Q: The target is a FeoA-like domain-containing protein from Hyphomicrobiaceae.

Target sequence: MSAGGLPLAMAGTDERVKVVAVSGDQNDQRRLFDLGIVVGKELTVTQRQTDGRMVVALGDLRLALGVGVTRKILVVPVSDVETR

Starting antibody, numbered sequentially along each chain: VH: QVQLQQSDAELVKPGASVKISCKASGYFFLQLLLHWAKQKPEQGLEWIGYINANDGETKYNEKFKGKATLTADKSSSTAYMQLNSLTSEDSAVYFCKRQGGDHWGQGTTLTVSS VL: DIQMTQSPASLSVSVGETVTITCRASENIYKLLAWYQQKQGKSPQLLVYAASRLEDGVPSRFSGSGSGTQYSLKINSLQSEDFGSYYCQHSYYTPHTFGGGTRLEIK

A model of the two together, with the target as the first chain:
Amino acid sequence: MSAGGLPLAMAGTDERVKVVAVSGDQNDQRRLFDLGIVVGKELTVTQRQTDGRMVVALGDLRLALGVGVTRKILVVPVSDVETR
Amino acid sequence: QVQLQQSDAELVKPGASVKISCKASGYFFLQLLLHWAKQKPEQGLEWIGYINANDGETKYNEKFKGKATLTADKSSSTAYMQLNSLTSEDSAVYFCKRQGGDHWGQGTTLTVSS
Amino acid sequence: DIQMTQSPASLSVSVGETVTITCRASENIYKLLAWYQQKQGKSPQLLVYAASRLEDGVPSRFSGSGSGTQYSLKINSLQSEDFGSYYCQHSYYTPHTFGGGTRLEIK
């Protein structure tokens, strides 16, 4: 319960993931919420820098995420079998 | 910092209902799921379900469908669990828990006694 | 539902010993596994998340490992404050089931 998901920073390119939590402080949580990065949202990692910066697809949107942010978004893999 | 404050212990009769509260502070209530768990000494910990305060989505362990109802009040940052048709099998400690990190409520002891 | 089989159910050991507790999931849980310690009368406390990541403030004598369906919690050089109950829990798809628990007692 407390440790649902792995950091988005650990996801590979072209990996499809689902947000399960956002760590960090209340301001981080509010900021990511306002960007549409909320629990239940599916993301695809479209580009990945060696320093942990990423571009993710959020539906038709693409978002560039800094290193500090990709460590604060906790995700689970989205498999061929739907997550219940 | 992050706090989950649960309502006080309850002593109730069989057949009654109870509503346990979990007031959250120190984080953005709408961003993170709130889970509930039951603990009886013999049975260990059981996951009851969660609520997403943002959109009201809930998931329940099938064992607790019809027994437990999870709700949340955005304005007070408070989650609730209602337990219906109480029997002695419902006597336990109930915990709320925030998704992510080590943030548990202190537990609410429910005693169902005739 | 994903079943979590935790073993042993109980252990009686001495301070200074090394202990390993295991959890087996009925299917792949992709390292989405947490370990909790619980003292009598208290809320559970997180030790390890994501199978192997140590929660801040947890002593380094605790470590988690595993992947797929097999996971372990190891406690090196047991201290008197380590006695209590231990639970694993997966956080893959719901229900997020717990292992049956391991009661760790002083010999």
């Amino acid at each position: 319960m407390s440790a649902g998901g792995l950091p988005l920073a650990m996801a590979g390119t072209d990996e499809r993931v689902k947000v399960v939590a956002v760590s960090g402080d209340q301001n981080d949580q509010r900021r990511l919420f306002d960007l549409g990065i909320v629990v239940g949202k599916e993301l695809t990692v479209t580009q990945r820098q060696t320093d942990g910066r990423m571009v993710v697809a959020l539906g038709d949107l693409r978002l560039a995420l800094g290193v500090g942010v990709t460590r604060k978004i906790l995700v689970v893999p989205v498999s061929d079998v739907e997550t219940r | 910092q992050v706090q989950l404050q649960q309502s006080d212990a309850e002593l109730v009769k069989p057949g009654a209902s109870v509503k346990i509260s979990c007031k959250a502070s120190g984080y953005f209530f709408l961003q993170l799921l709130l889970h509930w768990a039951k603990q009886k000494p013999e049975q260990g910990l059981e996951w009851i379900g969660y609520i997403n305060a943002n959109d009201g989505e809930t998931k329940y362990n099938e064992k607790f469908k019809g027994k437990a109802t999870l709700t949340a009040d955005k304005s007070s940052s408070t989650a609730y669990m209602q337990l219906n048709s109480l029997t002695s099998e419902d006597s336990a400690v109930y915990f709320c828990k925030r998704q992510g990190g080590d943030h548990w409520g202190q537990g609410t002891t429910l005693t169902v006694s005739s | 539902d994903i079943q979590m089989t935790q073993s042993p159910a109980s252990l009686s050991v001495s301070v200074g010993e090394t202990v390993t507790i295991t959890c087996r999931a009925s299917e792949n849980i992709y390292k989405l596994l947490a370990w909790y310690q619980q003292k009598q009368g208290k809320s559970p406390q997180l030790l390890v998340y994501a199978a192997s990541r140590l929660e801040d403030g947890v002593p380094s004598r605790f470590s988690g490992s595993g992947s797929g369906t097999q996971y372990s919690l190891k406690i090196n050089s047991l201290q008197s404050e380590d006695f209590g109950s231990y639970y694993c829990q997966h956080s893959y798809y719901t229900p997020h089931t717990f292992g049956g628990g391991t009661r760790l007692e002083i010999k």

A: All structures and changes in binding here are computed, not measured.

Q: What happens with VL Y30F + Y49R?

A: Binding is expected to stay about the same, so the starting design remains the baseline. VL Y30 lies against target P77 and VL Y49 against target A3, and neither replacement keeps a steady contact. Those two contacts appear dispensable.

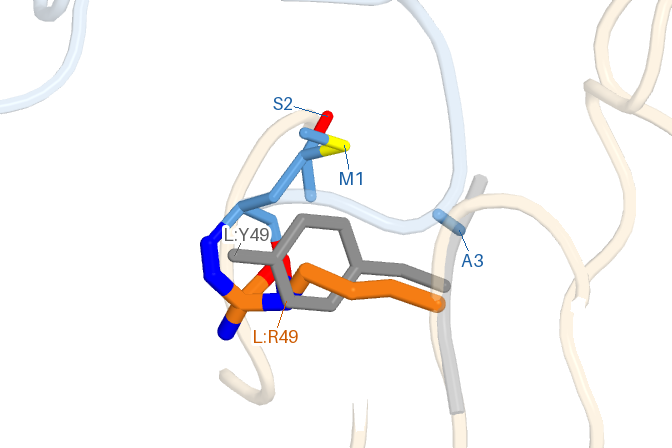
VL Y49R near target M1, S2 and A3, with the old side chain gray, the new one orange and the target's residues blue. In every panel, a dashed line is a polar contact in that particular model; the text counts only contacts that most of the models share.

Q: And VH Q31F + R98D?

A: This pair is expected to hurt badly, and the complex can no longer be modelled reliably. In the baseline, VH Q31 in CDR-H1 touches target V22, Q29 and F33 and hydrogen-bonds to the backbone of Q29 and I37. Phenylalanine's ring cannot make those bonds. That is a plausible cause, but the charge reversal at VH 98, which only grazes the target, could also matter.

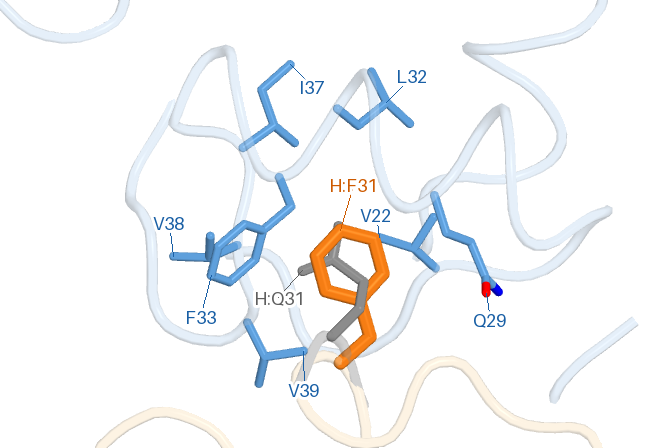
VH Q31F among target V22, Q29, F33 and I37.

Q: What about VH G26T + Y27H + G100Y?

A: They are expected to hurt severely, again leaving the binding arrangement uncertain. VH G26 and Y27 only skim the target helix around Q26, while VH G100 in CDR-H3 forms a backbone hydrogen bond with target S2. A tyrosine might crowd that close approach, though the three effects cannot be separated.

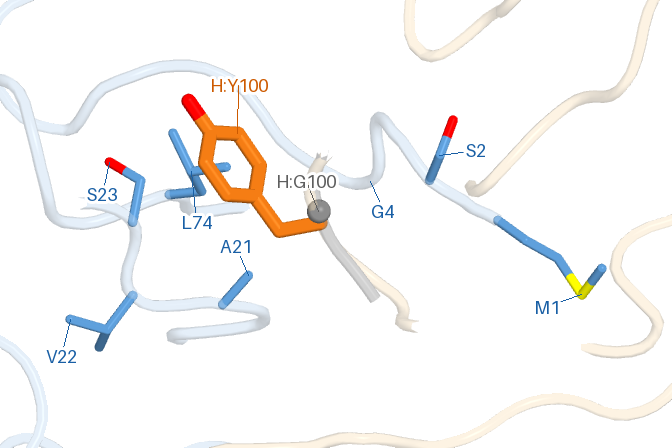
VH G100Y laid onto the earlier design's pose, near target M1, S2, G4 and A21.

Q: How does VH Q99I fare?

A: No real change is expected, and the baseline stays. The glutamine, in CDR-H3, lightly brushes the target's N-terminus, V20 and A21. Isoleucine settles against target G4, while VL Y93 loses touch with target R84. The exchange may simply even out.

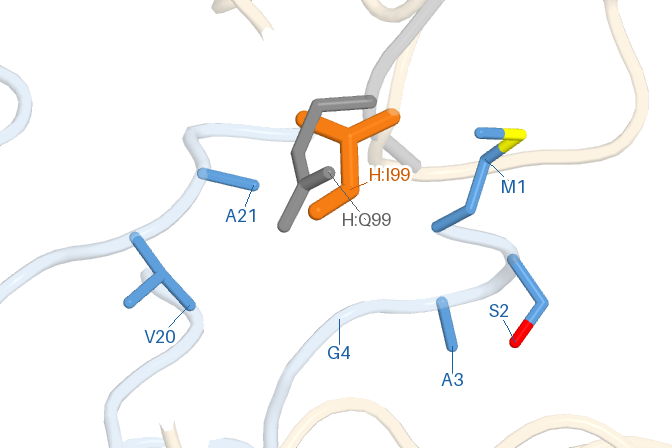
VH Q99I beside target G4, V20 and A21.

Q: What do VH F28L + N52T + VL R53V do?

A: Expect them to hurt a great deal, with no dependable model of the complex. In the baseline, VH F28 covers Q29, R30 and F33 on the target helix, VH N52 sits loosely by target V39, and VL R53 touches target P7. Leucine may cover the helix less well than a flat aromatic ring, but it is not tested alone.

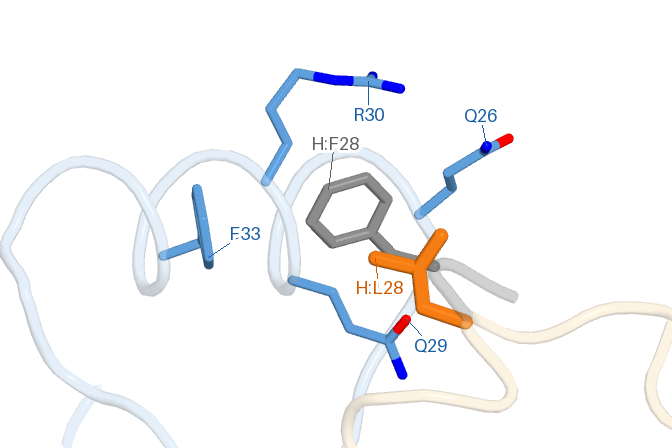
VH F28L by target Q26, Q29, R30 and F33.

Q: And VH L32N + VL L32Y?

A: These are expected to help greatly, and they become the baseline. VH L32 only rests against target A21 and V22. Asparagine keeps the A21 contact and adds hydrogen bonds to target Q29 and the V22 backbone. Its neighbors VH Q31 and L33 also gain backbone bonds with target V22 and V20, suggesting that CDR-H1 now pairs with the strand's edge.

In CDR-L1, the larger tyrosine keeps leucine's contacts with target G5, L6 and V76 and reaches P77 too. Either mutation, or both, could be responsible.

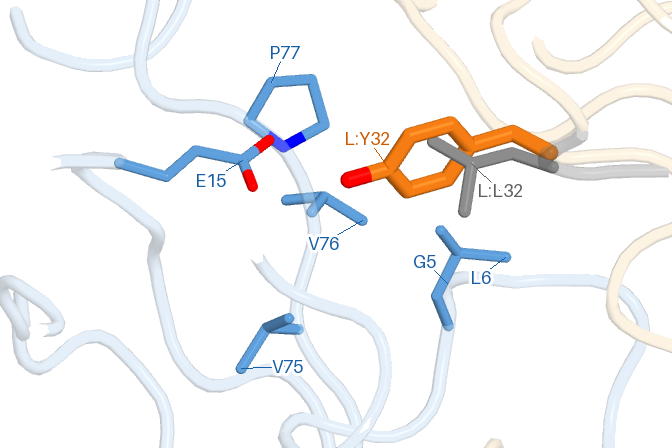
VL L32Y near target G5, L6, V76 and P77, with the old binder laid onto the new pose.

Q: What follows from VH G101V + VL A34W + S91T?

A: The combination is expected to hurt badly. VL S91 in CDR-L3 sits against target G4 and hydrogen-bonds to the G5 backbone, and threonine does neither. VL W34 now presses on target A3 and G4, while VH V101 stays marginal and VH N32 loses its hold on target A21 and Q29. Added bulk around the target's N-terminal tail may shift the whole fit.

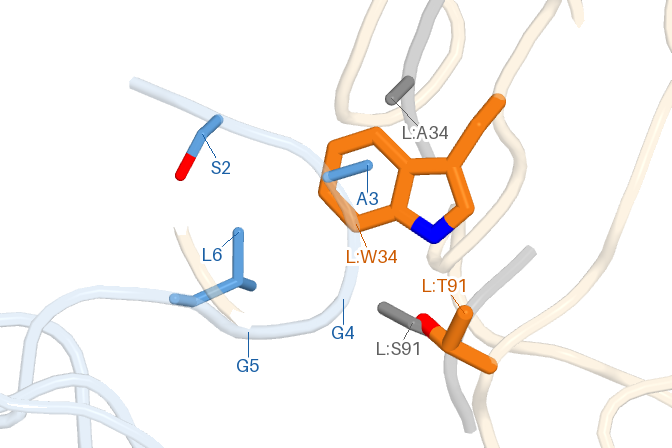
VL S91T and A34W around target A3, G4 and G5.

Q: What about VH D102S?

A: It is expected to hurt. Neither residue touches the target steadily, so direct contacts do not explain this. Elsewhere, VH N32 loses its bond to target Q29, while CDR-H2 gains contacts with target K18 and E82. The aspartate may help shape CDR-H3.

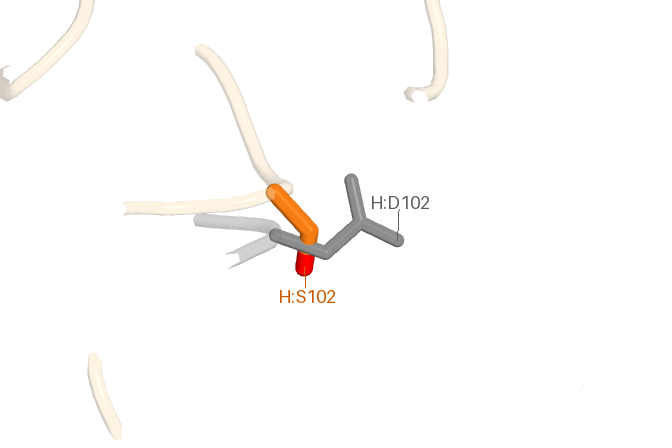
VH D102S, with no target residue close enough to be drawn.

Q: And VH G101R?

A: Arginine is expected to hurt here. Glycine just brushes target M1 and S2, and the long, charged replacement gains only a faint touch on A3. The bond from VH N32 to target Q29 disappears as well. A long side chain may be hard to accommodate in this part of the loop.

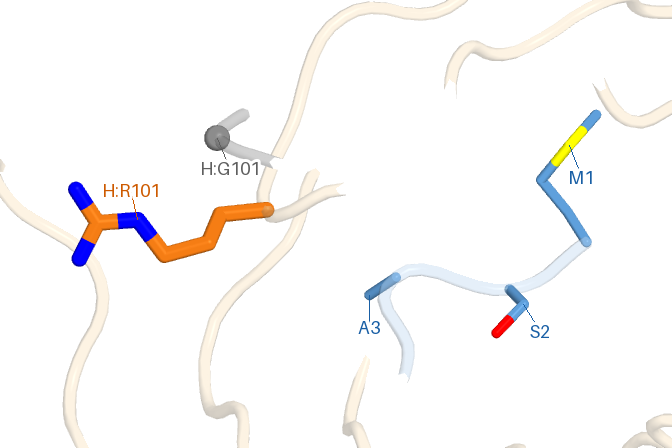
VH G101R near target M1, S2 and A3.

Q: How does VH Y27G do?

A: It is expected to hurt severely. The tyrosine only grazes target Q26 and Q29, yet without it VH Q31 loses a contact with target Q29, and VH N32 lets go of A21 and Q29. The ring probably braces CDR-H1, which a flexible glycine cannot do.

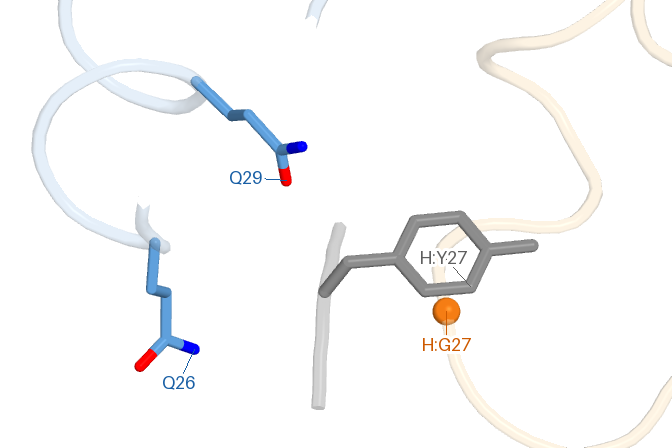
VH Y27G near target Q26 and Q29.

Q: What happens with VH G101L?

A: Leucine is expected to hurt too. It makes only glancing contact with target M1, while VH N32 and Q99 both lose target A21 and N32 loses its Q29 bond. Since leucine is uncharged, the problem it shares with arginine may be a large protruding side chain.

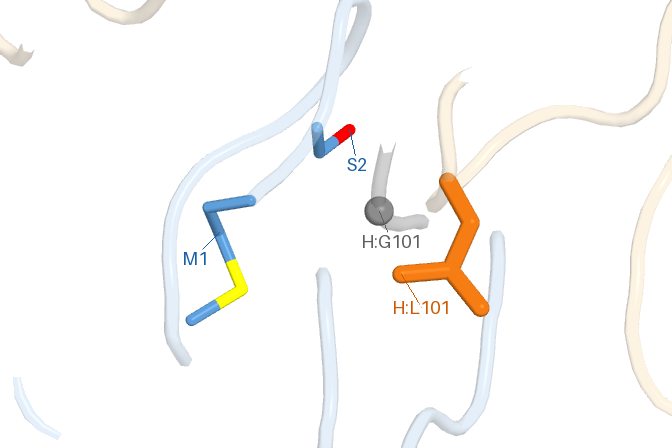
VH G101L near target M1 and S2.

Q: And VL S91V alone?

A: That is expected to hurt a lot. Valine still touches target G4 but has no hydroxyl to bond with the G5 backbone, and new contacts elsewhere with target K18 and S2 do not compensate. Threonine also lost this bond in its round, despite having a hydroxyl, so the site probably needs something both polar and small.

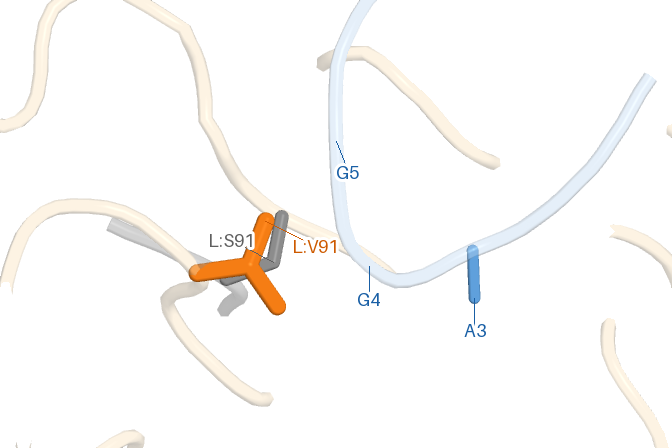
VL S91V beside target A3, G4 and G5.

Q: What does VL H96W do?

A: It is expected to help, and it joins the baseline. The histidine in CDR-L3 makes no steady contact, whereas the larger tryptophan reaches target V76, plausibly filling a gap over that hydrophobic strand residue. VH Y50 also gains a hydrogen bond to target K18, but that bond appears in unfavorable variants too, making it a weaker explanation.

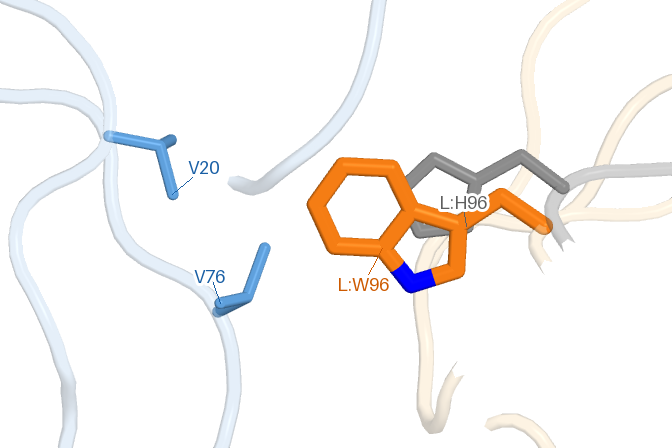
VL H96W near target V20 and V76.

Q: What about VH Q99T + G101P + VL Y92L?

A: Together they are expected to help, and all three are carried forward. By now, VH Q99 bonds to the backbone of target A3 and G4 and touches V20 and A21. Threonine makes the A3 and G4 bonds through its own backbone, keeps both contacts, and adds a hydrogen bond to the V20 backbone.

Where glycine hardly made contact, VH P101 nestles against target M1 and S23, and VH D102 gains a backbone bond with M1. Proline's compact ring may set the loop's shape without protruding as leucine or arginine would. VL L92 keeps tyrosine's contact with target P77. No mutation can be credited alone, and the gain comes despite VH N32 losing its bond to target Q29.

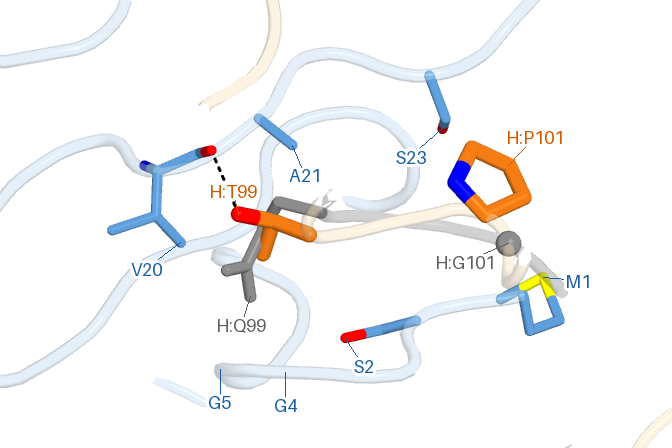
VH Q99T and G101P among target M1, G4, V20, A21 and S23.

Q: And VH D102K?

A: Lysine is expected to hurt badly. The aspartate now touches target A3 as well as bonding to M1, and lysine keeps neither contact. VH T99 also loses its backbone bond to target A3. Since serine was unfavorable even before these contacts formed, the acidic side chain may help organize the loop, with a charge reversal especially disruptive.

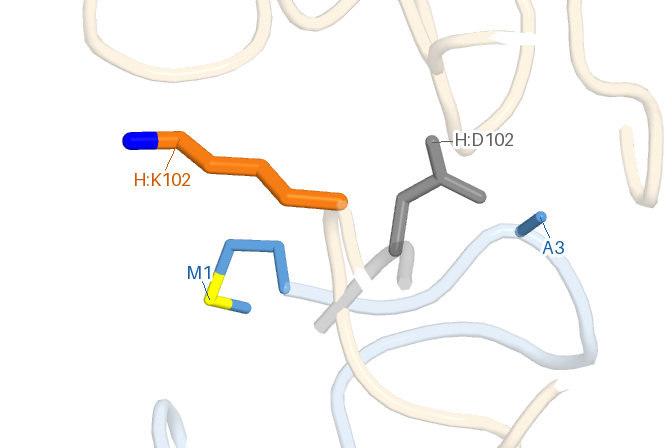
VH D102K near target M1 and A3.

Q: What comes of VH N52G + N54Y + E57D?

A: These CDR-H2 mutations are expected to hurt greatly. Glycine removes the hydrogen bond from VH N52 to the target V39 backbone. Tyrosine at VH 54 extends from target F33 to V38 and K41, and aspartate at VH 57 keeps the salt bridge with target K18. Meanwhile, VH Q31 loses its backbone bond to target V22. The extra surface seems not to repay the lost bonds, though no single cause is isolated.

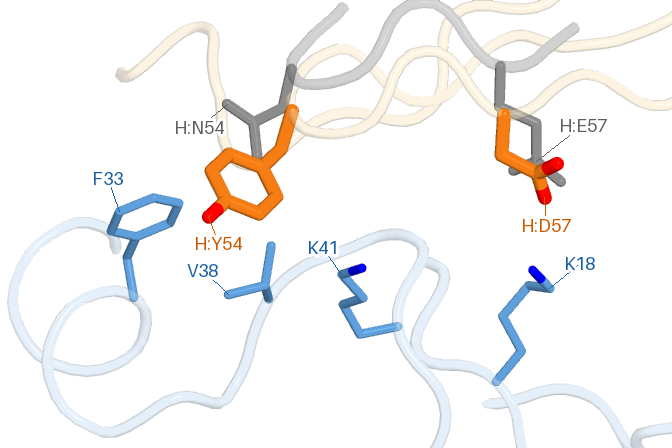
VH N54Y and E57D near target K18, F33, V38 and K41.

Q: Which design comes out best?

A: It carries VH L32N + Q99T + G101P and VL L32Y + Y92L + H96W. It is predicted to bind far better than the starting design, with a confidently modelled interface.

Final sequences: VH: QVQLQQSDAELVKPGASVKISCKASGYFFLQNLLHWAKQKPEQGLEWIGYINANDGETKYNEKFKGKATLTADKSSSTAYMQLNSLTSEDSAVYFCKRTGPDHWGQGTTLTVSS VL: DIQMTQSPASLSVSVGETVTITCRASENIYKYLAWYQQKQGKSPQLLVYAASRLEDGVPSRFSGSGSGTQYSLKINSLQSEDFGSYYCQHSLYTPWTFGGGTRLEIK

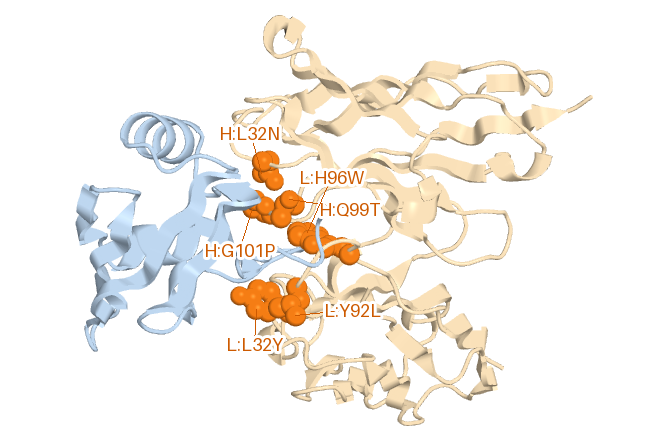
The whole final complex, with the target pale blue, the binder pale orange and the side chains that differ from the start as orange spheres.

Q: What does this target want from a binder?

A: The predictions favor polar residues that hydrogen-bond to its exposed backbone. VH Q31 and N52 serve the target's I37 to V39 loop, while VH Q31, N32 and T99 line the V20 to V22 strand. Small VL S91 and compact VH T99 and P101 hold the N-terminal tail, supported by acidic VH D102. Aromatic rings suit the hydrophobic patches, with VH F28 over target F33, VL Y32 over L6, V76 and P77, and VL W96 over V76. Acidic VH E57 pairs with target K18. Several of these preferences rest on combined mutations.

The predictions argue against branching at VL 91, long side chains at VH 101, replacing VH D102 with serine or lysine, and stripping the ring from VH Y27. Added bulk looks useful where it fills a gap, but not where it costs hydrogen bonds to the target's backbone or disturbs a loop's shape.